# Mutating a minibinder against an RCK N-terminal domain-containing protein

The target is an RCK N-terminal domain-containing protein from Oceanospirillales.

Target sequence: MLSWLSRFKKEEIKKLIVIDIGYNSHHLSKALLEIGHYQIVAYIDEEPWNHLNLMNGAKIHYPSELLALAEKNDVDGVLKFEGEGWQPDDDCLAALAHLNIGYMALLKDLNIDEQINSVVQRLSSGG

Starting binder sequence: SEERLRQIVADAIRELYEAGLITAASLLDRYLQEFKERISRIEGISESEQDFLADLFENQFRDQIRKLNQ

In silico complex, binder last:
């Protein structure tokens, strides 16, 4: 029985990339940070005037940097609200799947607790 | 709405711009603190909305500084 090792697993942080820097992305990602088991590695936005600026303490990067950042940082999931921000094409989504990175399409019409639960459930045990 | 939140920041940045106060990147911390105090008094703006406004203010201020350096 590996009980002393399970203590270290409980401290593991899930690493996320968030597509778009609008209010919904900002609000959900801040709520996840406050839970304490999540880290935002980067935000993704197309506009050059946002590049390397901070949102919730994490840097904003170009869509072209997504896959490299996700692989380099061992990212567990990529979050995007449907209809908001840059939309990954099929090749990008396939690349994320090959890296075993969860892509989570979120609904802005759900309340914040339901949105959080979607992320938590997707990233638990199977994610 | 997010559009209203963005307008709050745009108005604050415009006020600073029209007063000739956007002159150096080093002024960000002072102006951001004053902006945070200003928005904390607006009725009907939640803490999560205030956090968004603060980040948005910083980003728009830095964009103005970048334009000055062009």
């Amino acid at each position: 029985m590996l009980s002393w090792l399970s203590r270290f697993k409980k401290e593991e942080i899930k690493k996320l990339i968030v597509i778009d820097i609008g209010y919904n992305s900002h609000h959900l990602s801040k709520a996840l940070l406050e839970i304490g088991h999540y880290q935002i590695v980067a935000y993704i936005d197309e506009e050059p005037w946002n590049h390397l600026n901070l949102m919730n303490g994490a840097k904003i990067h170009y869509p072209s940097e997504l896959l490299a950042l996700a692989e380099k940082n061992d990212v567990d999931g990529v979050l995007k609200f449907e209809g908001e921000g840059w939309q990954p094409d099929d090749d990008c989504l396939a690349a994320l799947a090959h890296l075993n990175i969860g892509y989570m399409a979120l609904l802005k019409d759900l309340n914040i607790d339901e949105q959080i639960n979607s992320v938590v459930q997707r990233l638990s045990s199977g994610g | 709405s997010e559009e209203r939140l963005r307008q709050i920041v745009a108005d604050a940045i415009r006020e600073l711009y029209e007063a000739g106060l956007i002159t150096a990147a080093s002024l960000l911390d002072r102006y951001l603190q004053e902006f945070k105090e200003r928005i904390s008094r607006i009725e009907g703006i939640s803490e999560s909305e205030q956090d968004f406004l603060a980040d948005l203010f910083e980003n728009q201020f830095r964009d103005q500084i970048r334009k000055l350096n062009q």

All structures and binding changes here are computational predictions rather than measurements.

## R6K

Does predicted binding rise after R6K, in the binder's first helix? No, it falls. Lysine keeps the positive charge of arginine but offers fewer hydrogen-bond donors. Neither version can be placed reliably on the target, so no contact explains the loss. The starting design remains the reference, meaning the best design so far, from which the next is made.

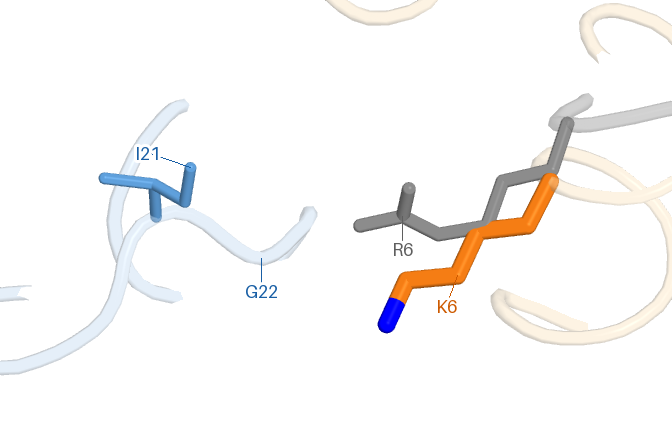
Binder mutation R6K with target I21 and G22, showing the old side chain in gray, the new one in orange and target residues in blue. The close-ups each come from a single predicted structure, whose polar contacts are dashed; some don't hold up in repeat predictions, and the text doesn't count them.

## S48T and D55Y

Are S48T and D55Y, together in the binder's third helix, favourable or unfavourable for binding? Unfavourable, the prediction says. One adds a methyl branch to a small polar side chain, and the other replaces a short acid with a large aromatic ring. With no trustworthy complex before or after, and both made at once, the loss cannot be assigned to either. Neither is kept.

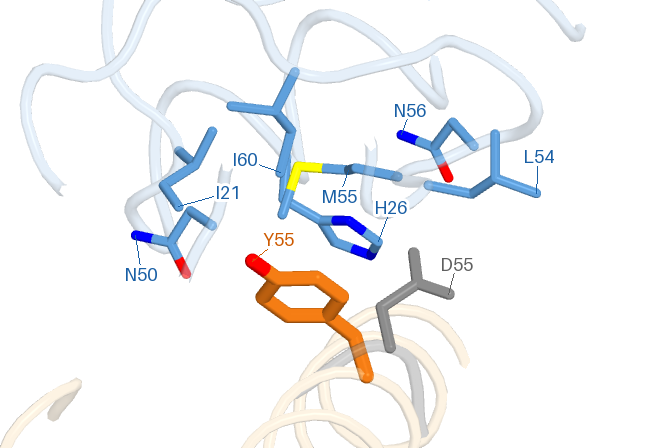
Binder mutation D55Y with target I21, H26, N50, L54, M55, N56 and I60.

## F52T

What's the likely effect of F52T, in the binder's third helix? A predicted loss in binding. Threonine has much less nonpolar surface than phenylalanine, and its branched shape tends to suit helices poorly. Either property might matter, but the binding arrangement is uncertain for both designs. The binder keeps F52.

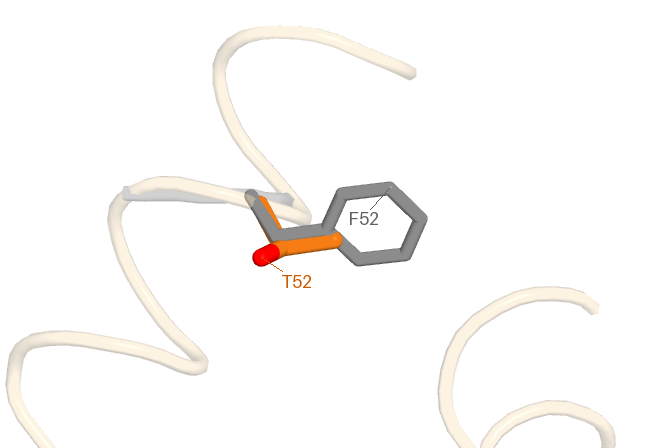
Binder mutation F52T, with the old binder laid onto the new pose and no target residue near enough to draw.

## N59W

How is N59W, further along that helix, expected to bind relative to the reference? It is likely impaired. A compact amide that can donate and accept hydrogen bonds gives way to the bulkiest side chain available. Neither design settles convincingly on the target, so the cause stays open, and the starting design is still the reference.

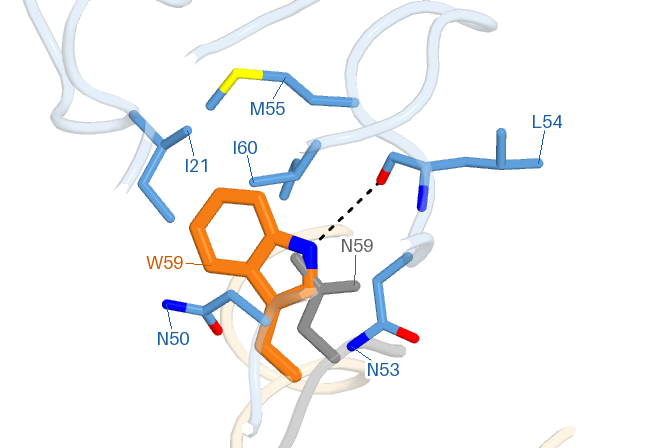
Binder mutation N59W with target I21, N50, N53, L54, M55 and I60.

## D63N

Does predicted binding rise after D63N, in the binder's third helix? Yes, it rises sharply. The binder now takes up a well-defined position, with its N63 hydrogen-bonded to target N53.

Aspartate and asparagine are almost the same size, but the charged carboxylate only accepts hydrogen bonds, whereas the neutral amide can also donate them. Gaining a donor, shedding a charge that is costly to bury, or both, could explain the improvement. This design becomes the reference.

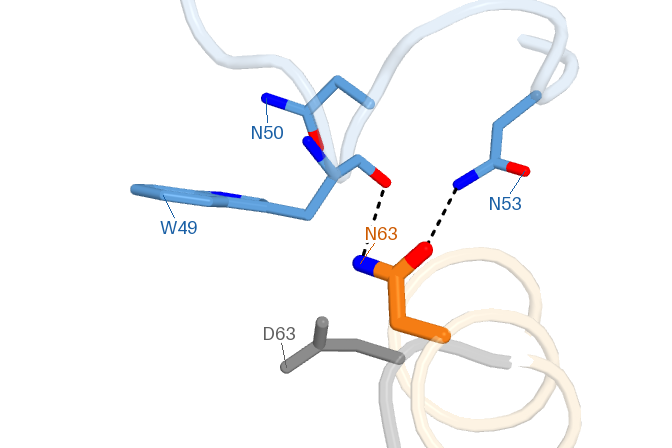
Binder mutation D63N with target W49, N50 and N53.

## R66F

Is R66F, near the end of the binder's third helix, favourable or unfavourable? Neither; it looks neutral for predicted binding. Binder R66 hydrogen-bonds to target N53 and to the backbone of target W49, while phenylalanine finds no lasting contact. Those bonds apparently add little net benefit, perhaps because water serves a flexible arginine nearly as well. The reference keeps R66.

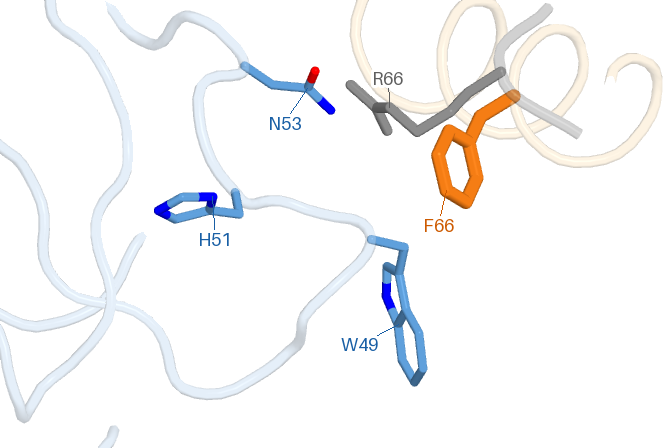
Binder mutation R66F with target W49, H51 and N53.

## E43P and E58A

What's the likely effect of pairing E43P, in a binder loop, with E58A, in the third helix? A predicted gain in binding. Neither position engages the target consistently, before or after, so direct contacts do not explain it.

Proline may stiffen the loop, alanine may support the helix, and removing the glutamates makes the binder less negative. These possibilities cannot be separated here. Both mutations join D63N in the reference.

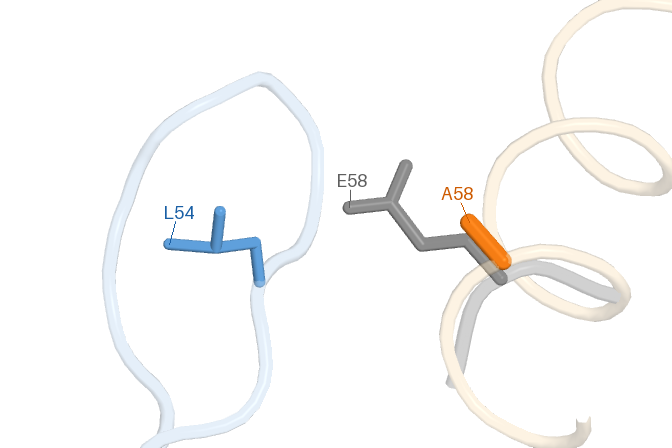
Binder mutation E58A with target L54.

## N63G

What binding outcome is expected for N63G, in the binder's third helix, against the reference? Likely a weaker one. In the reference, binder N63 hydrogen-bonds to the backbone of target W49 and to target N53. Glycine has no side chain to reach them, and it may also loosen the helix. Binder R66 picks up a hydrogen bond to the target W49 backbone, apparently without making up the difference. N63 stays.

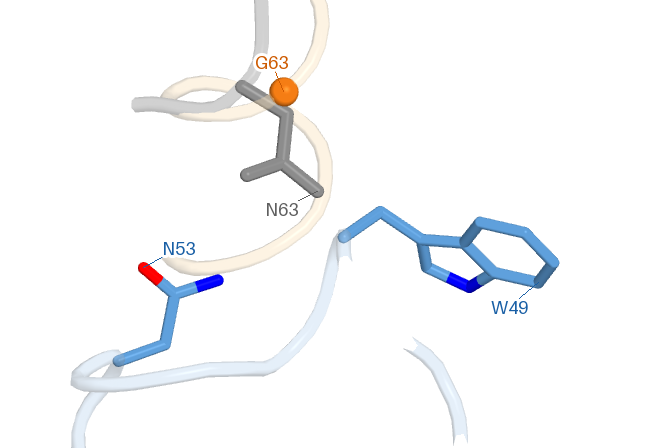
Binder mutation N63G with target W49 and N53.

## E2Y

Does modelled binding increase with E2Y, at the start of the binder's first helix? No, it falls steeply. Binder E2 rests against target G22 and Y23 and hydrogen-bonds to the Y23 backbone. With tyrosine there, the binder no longer has a dependable placement. A carboxylate is a good partner for a backbone NH, and a bulky ring probably cannot reproduce that close fit. The reference keeps E2.

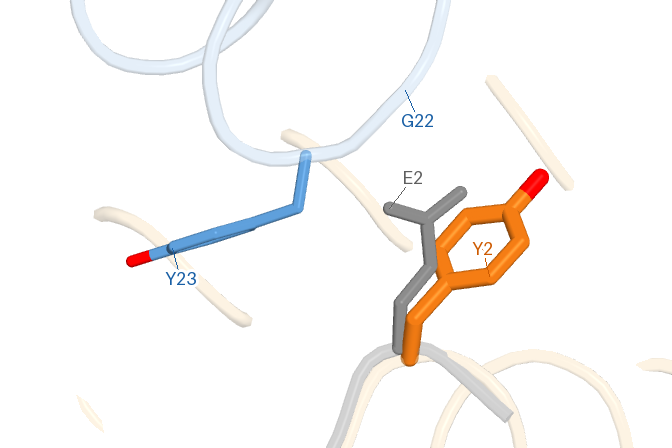
Binder mutation E2Y with target G22 and Y23.

## D55T and R66K

Are D55T and R66K, both in the binder's third helix, favourable or unfavourable? Strongly unfavourable for predicted binding. Binder D55 lies against target H26 and M55 and hydrogen-bonds to H26 and the backbone of target N56, while binder R66 bonds to target N53. After the mutations, no reliable complex emerges.

Since position 66 tolerates phenylalanine in an earlier design, D55T is the more plausible cause, though this pair does not isolate it. Both are dropped.

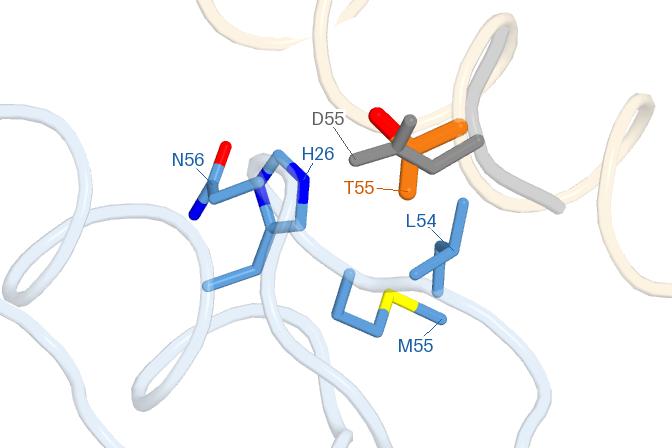
Binder mutation D55T, laid onto the earlier design's pose, with target H26, L54, M55 and N56.

## Y31H

What is Y31H, in the binder's second helix, likely to do? It is predicted to strengthen binding. Neither the tyrosine nor the smaller, more polar histidine stays in touch with the target, so the contacts offer no explanation. An indirect effect on how the binder's helices sit together is possible. Y31H is carried into the reference.

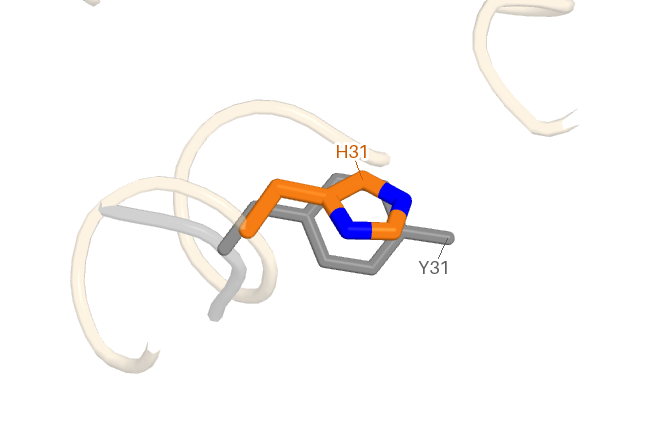
Binder mutation Y31H, with no target residue close enough to be shown.

## N63F

How is N63F, in the binder's third helix, expected to compare with the reference? Binding is likely much impaired. Phenylalanine leans on target W49, and binder D51 gains a contact with target K30, but the hydrogen bonds from binder position 63 to the target's W49 backbone and N53 disappear.

A neighbouring tryptophan can make a site look hydrophobic. Yet asparagine outperforms aspartate, glycine and phenylalanine here, which suggests that neutral hydrogen bonding matters more than ring packing. N63 is retained.

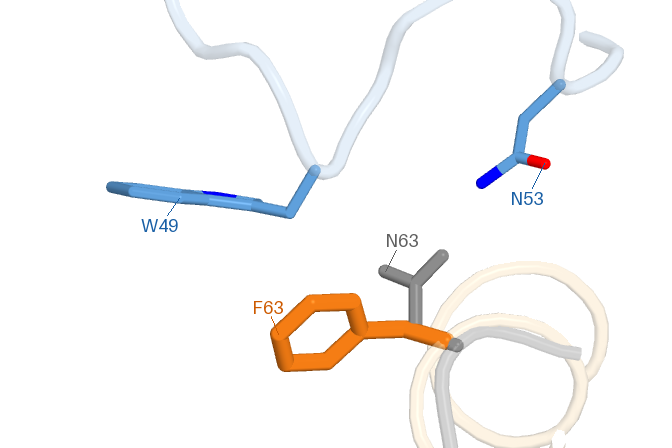
Binder mutation N63F with target W49 and N53.

## L27D

Does computed binding rise after L27D, in the binder's second helix? Yes, it rises. Neither leucine nor aspartate makes a persistent contact with the target, and elsewhere binder L5 stops resting against target Y23, so the contacts do not account for the gain. Aspartate might suit the local solvent exposure or helix structure better, but that is conjecture. The reference now includes L27D.

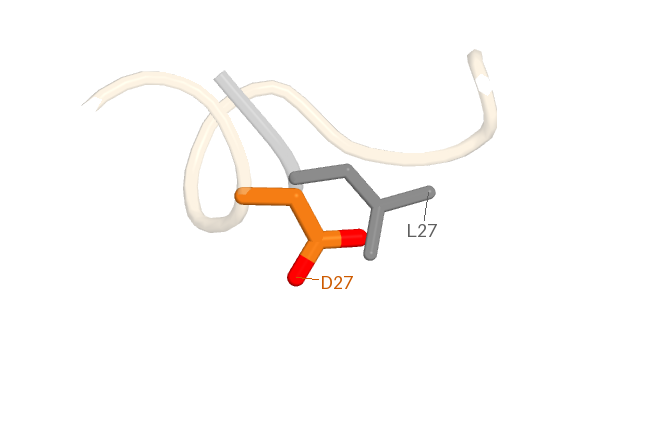
Binder mutation L27D, with no target residue within drawing distance.

## D55N

Is D55N, in the binder's third helix, favourable or unfavourable? Highly unfavourable, by prediction. The aspartate's hydrogen bonds to target H26 and the N56 backbone are lost, along with its packing against target H26 and M55. The binder sits differently, and its N55 bonds to the backbone of target L54 instead.

Since size hardly changes, the carboxylate itself seems important. The same acid-to-amide swap that helps at binder position 63 hurts here, so similar residues are only as interchangeable as their partners allow. D55 stays.

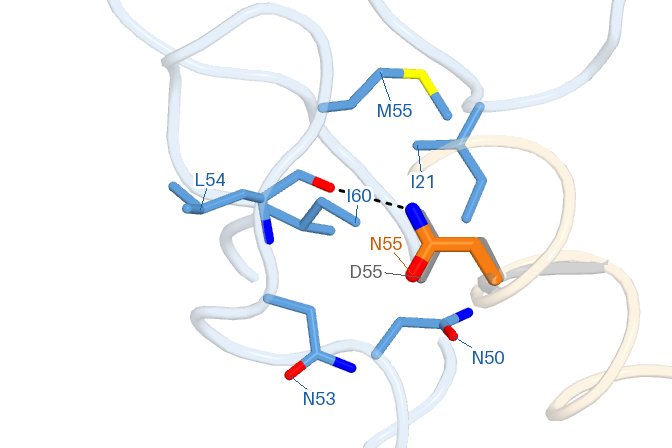
Binder mutation D55N, with the old binder laid onto the new pose, and target I21, N50, N53, L54, M55 and I60.

## D55H

What's the likely effect of D55H at the same binder position? A large loss in predicted binding. Where aspartate fits against target H26, M55 and N56, histidine leaves the binder without a clear position on the target. It can form hydrogen bonds, but it is larger and lacks the negative charge, so polarity alone appears insufficient. The reference is unchanged.

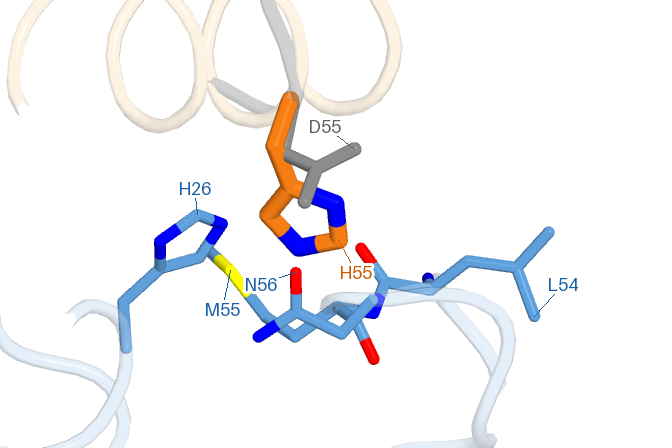
Binder mutation D55H, overlaid on the earlier design's pose, with target H26, L54, M55 and N56.

## L56Y

Where is L56Y, in the binder's third helix, expected to stand against the reference? It likely binds less well. Binder L56 only grazes target M55, and tyrosine holds no regular contact at all.

Other contacts shift too. Binder L5 meets target Y23 again, while binder N63 packs against target W49 and trades its hydrogen bond to that residue's backbone for one to target N50. The larger ring may nudge the interface away from a better arrangement. L56 is kept.

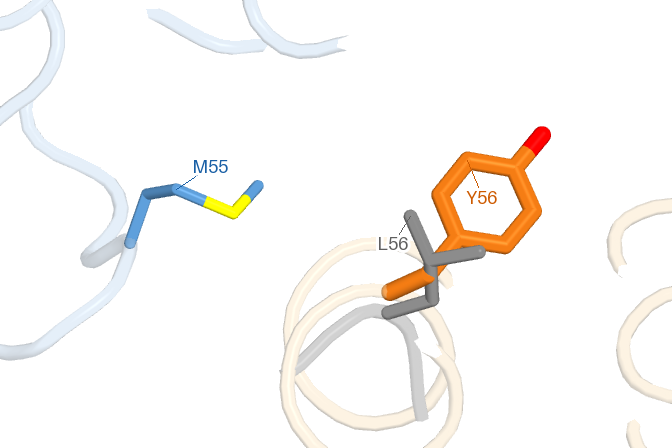
Binder mutation L56Y with target M55.

## D55L and N63G

Does predicted binding rise when D55L and N63G are combined in the binder's third helix? No, it drops heavily. Neither replacement can supply the side-chain hydrogen bonds that binder D55 makes to target H26 and N56, or that binder N63 makes to target W49 and N53, and the arrangement of the complex becomes uncertain. N63G alone hurts in an earlier design, and leucine plausibly adds to the damage, though it is never tested alone. Neither mutation is kept.

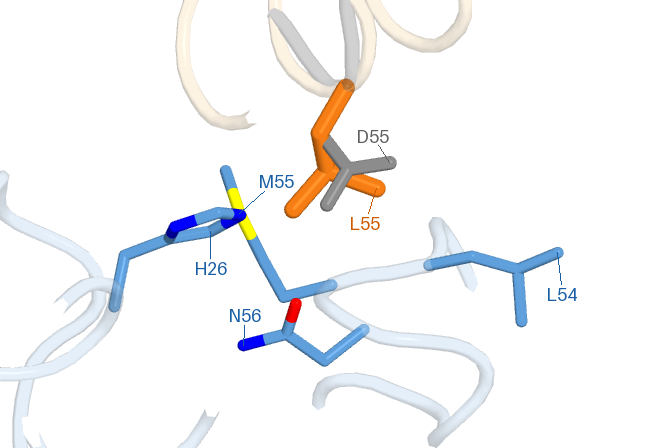
Binder mutation D55L, placed on the earlier design's pose, with target H26, L54, M55 and N56.

## L27D, Y31H, E43P, E58A and D63N together

The best design overall carries these five mutations. It is predicted to bind far better than the start, with a confidently modelled interface.

Final binder sequence: SEERLRQIVADAIRELYEAGLITAASDLDRHLQEFKERISRIPGISESEQDFLADLFANQFRNQIRKLNQ

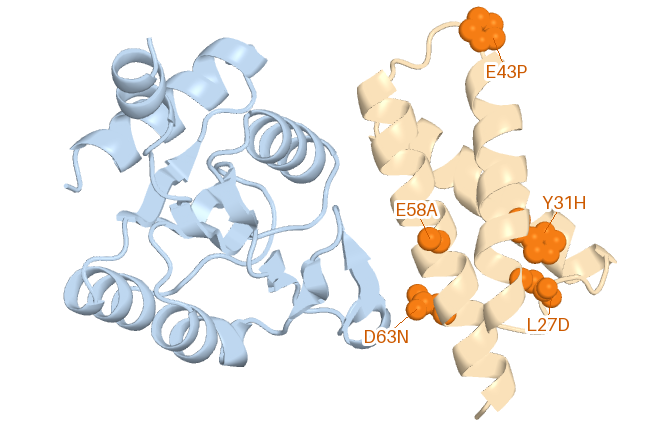
The whole final complex, with the target in pale blue, the binder in pale orange and side chains that differ from the start as orange spheres.

What, then, does this target want from a binder? The predictions favour an interface carried mostly by the third helix, with short polar side chains matched closely to their partners. Binder position 55 does best with aspartate, facing target H26, M55 and the N56 backbone. Position 63 does best with asparagine, facing target N53 and the W49 backbone. From the first helix, glutamate at position 2 reaches the target Y23 backbone and is much preferred to tyrosine.

Around these, binder F52 lies against target G22, Y23 and H26, and binder N59 meets target N53 and the L54 backbone. An aromatic ring and a small amide seem suitable, although their replacements are tested only before a reliable complex appears. Binder S48 contacts target Y23 and H27, binder E49 touches target Y23, and binder D51 forms a salt bridge with target K30, but none is mutated alone. Binder R66 appears replaceable despite its hydrogen bond.

The predictions argue against removing the acid at binder position 55, putting aspartate, glycine or phenylalanine at 63, and introducing large aromatic rings at 2, 56 or 59. They favour preserving the polar contacts, especially those to the target's backbone, while seeking further gains at positions that make no consistent contact with the target.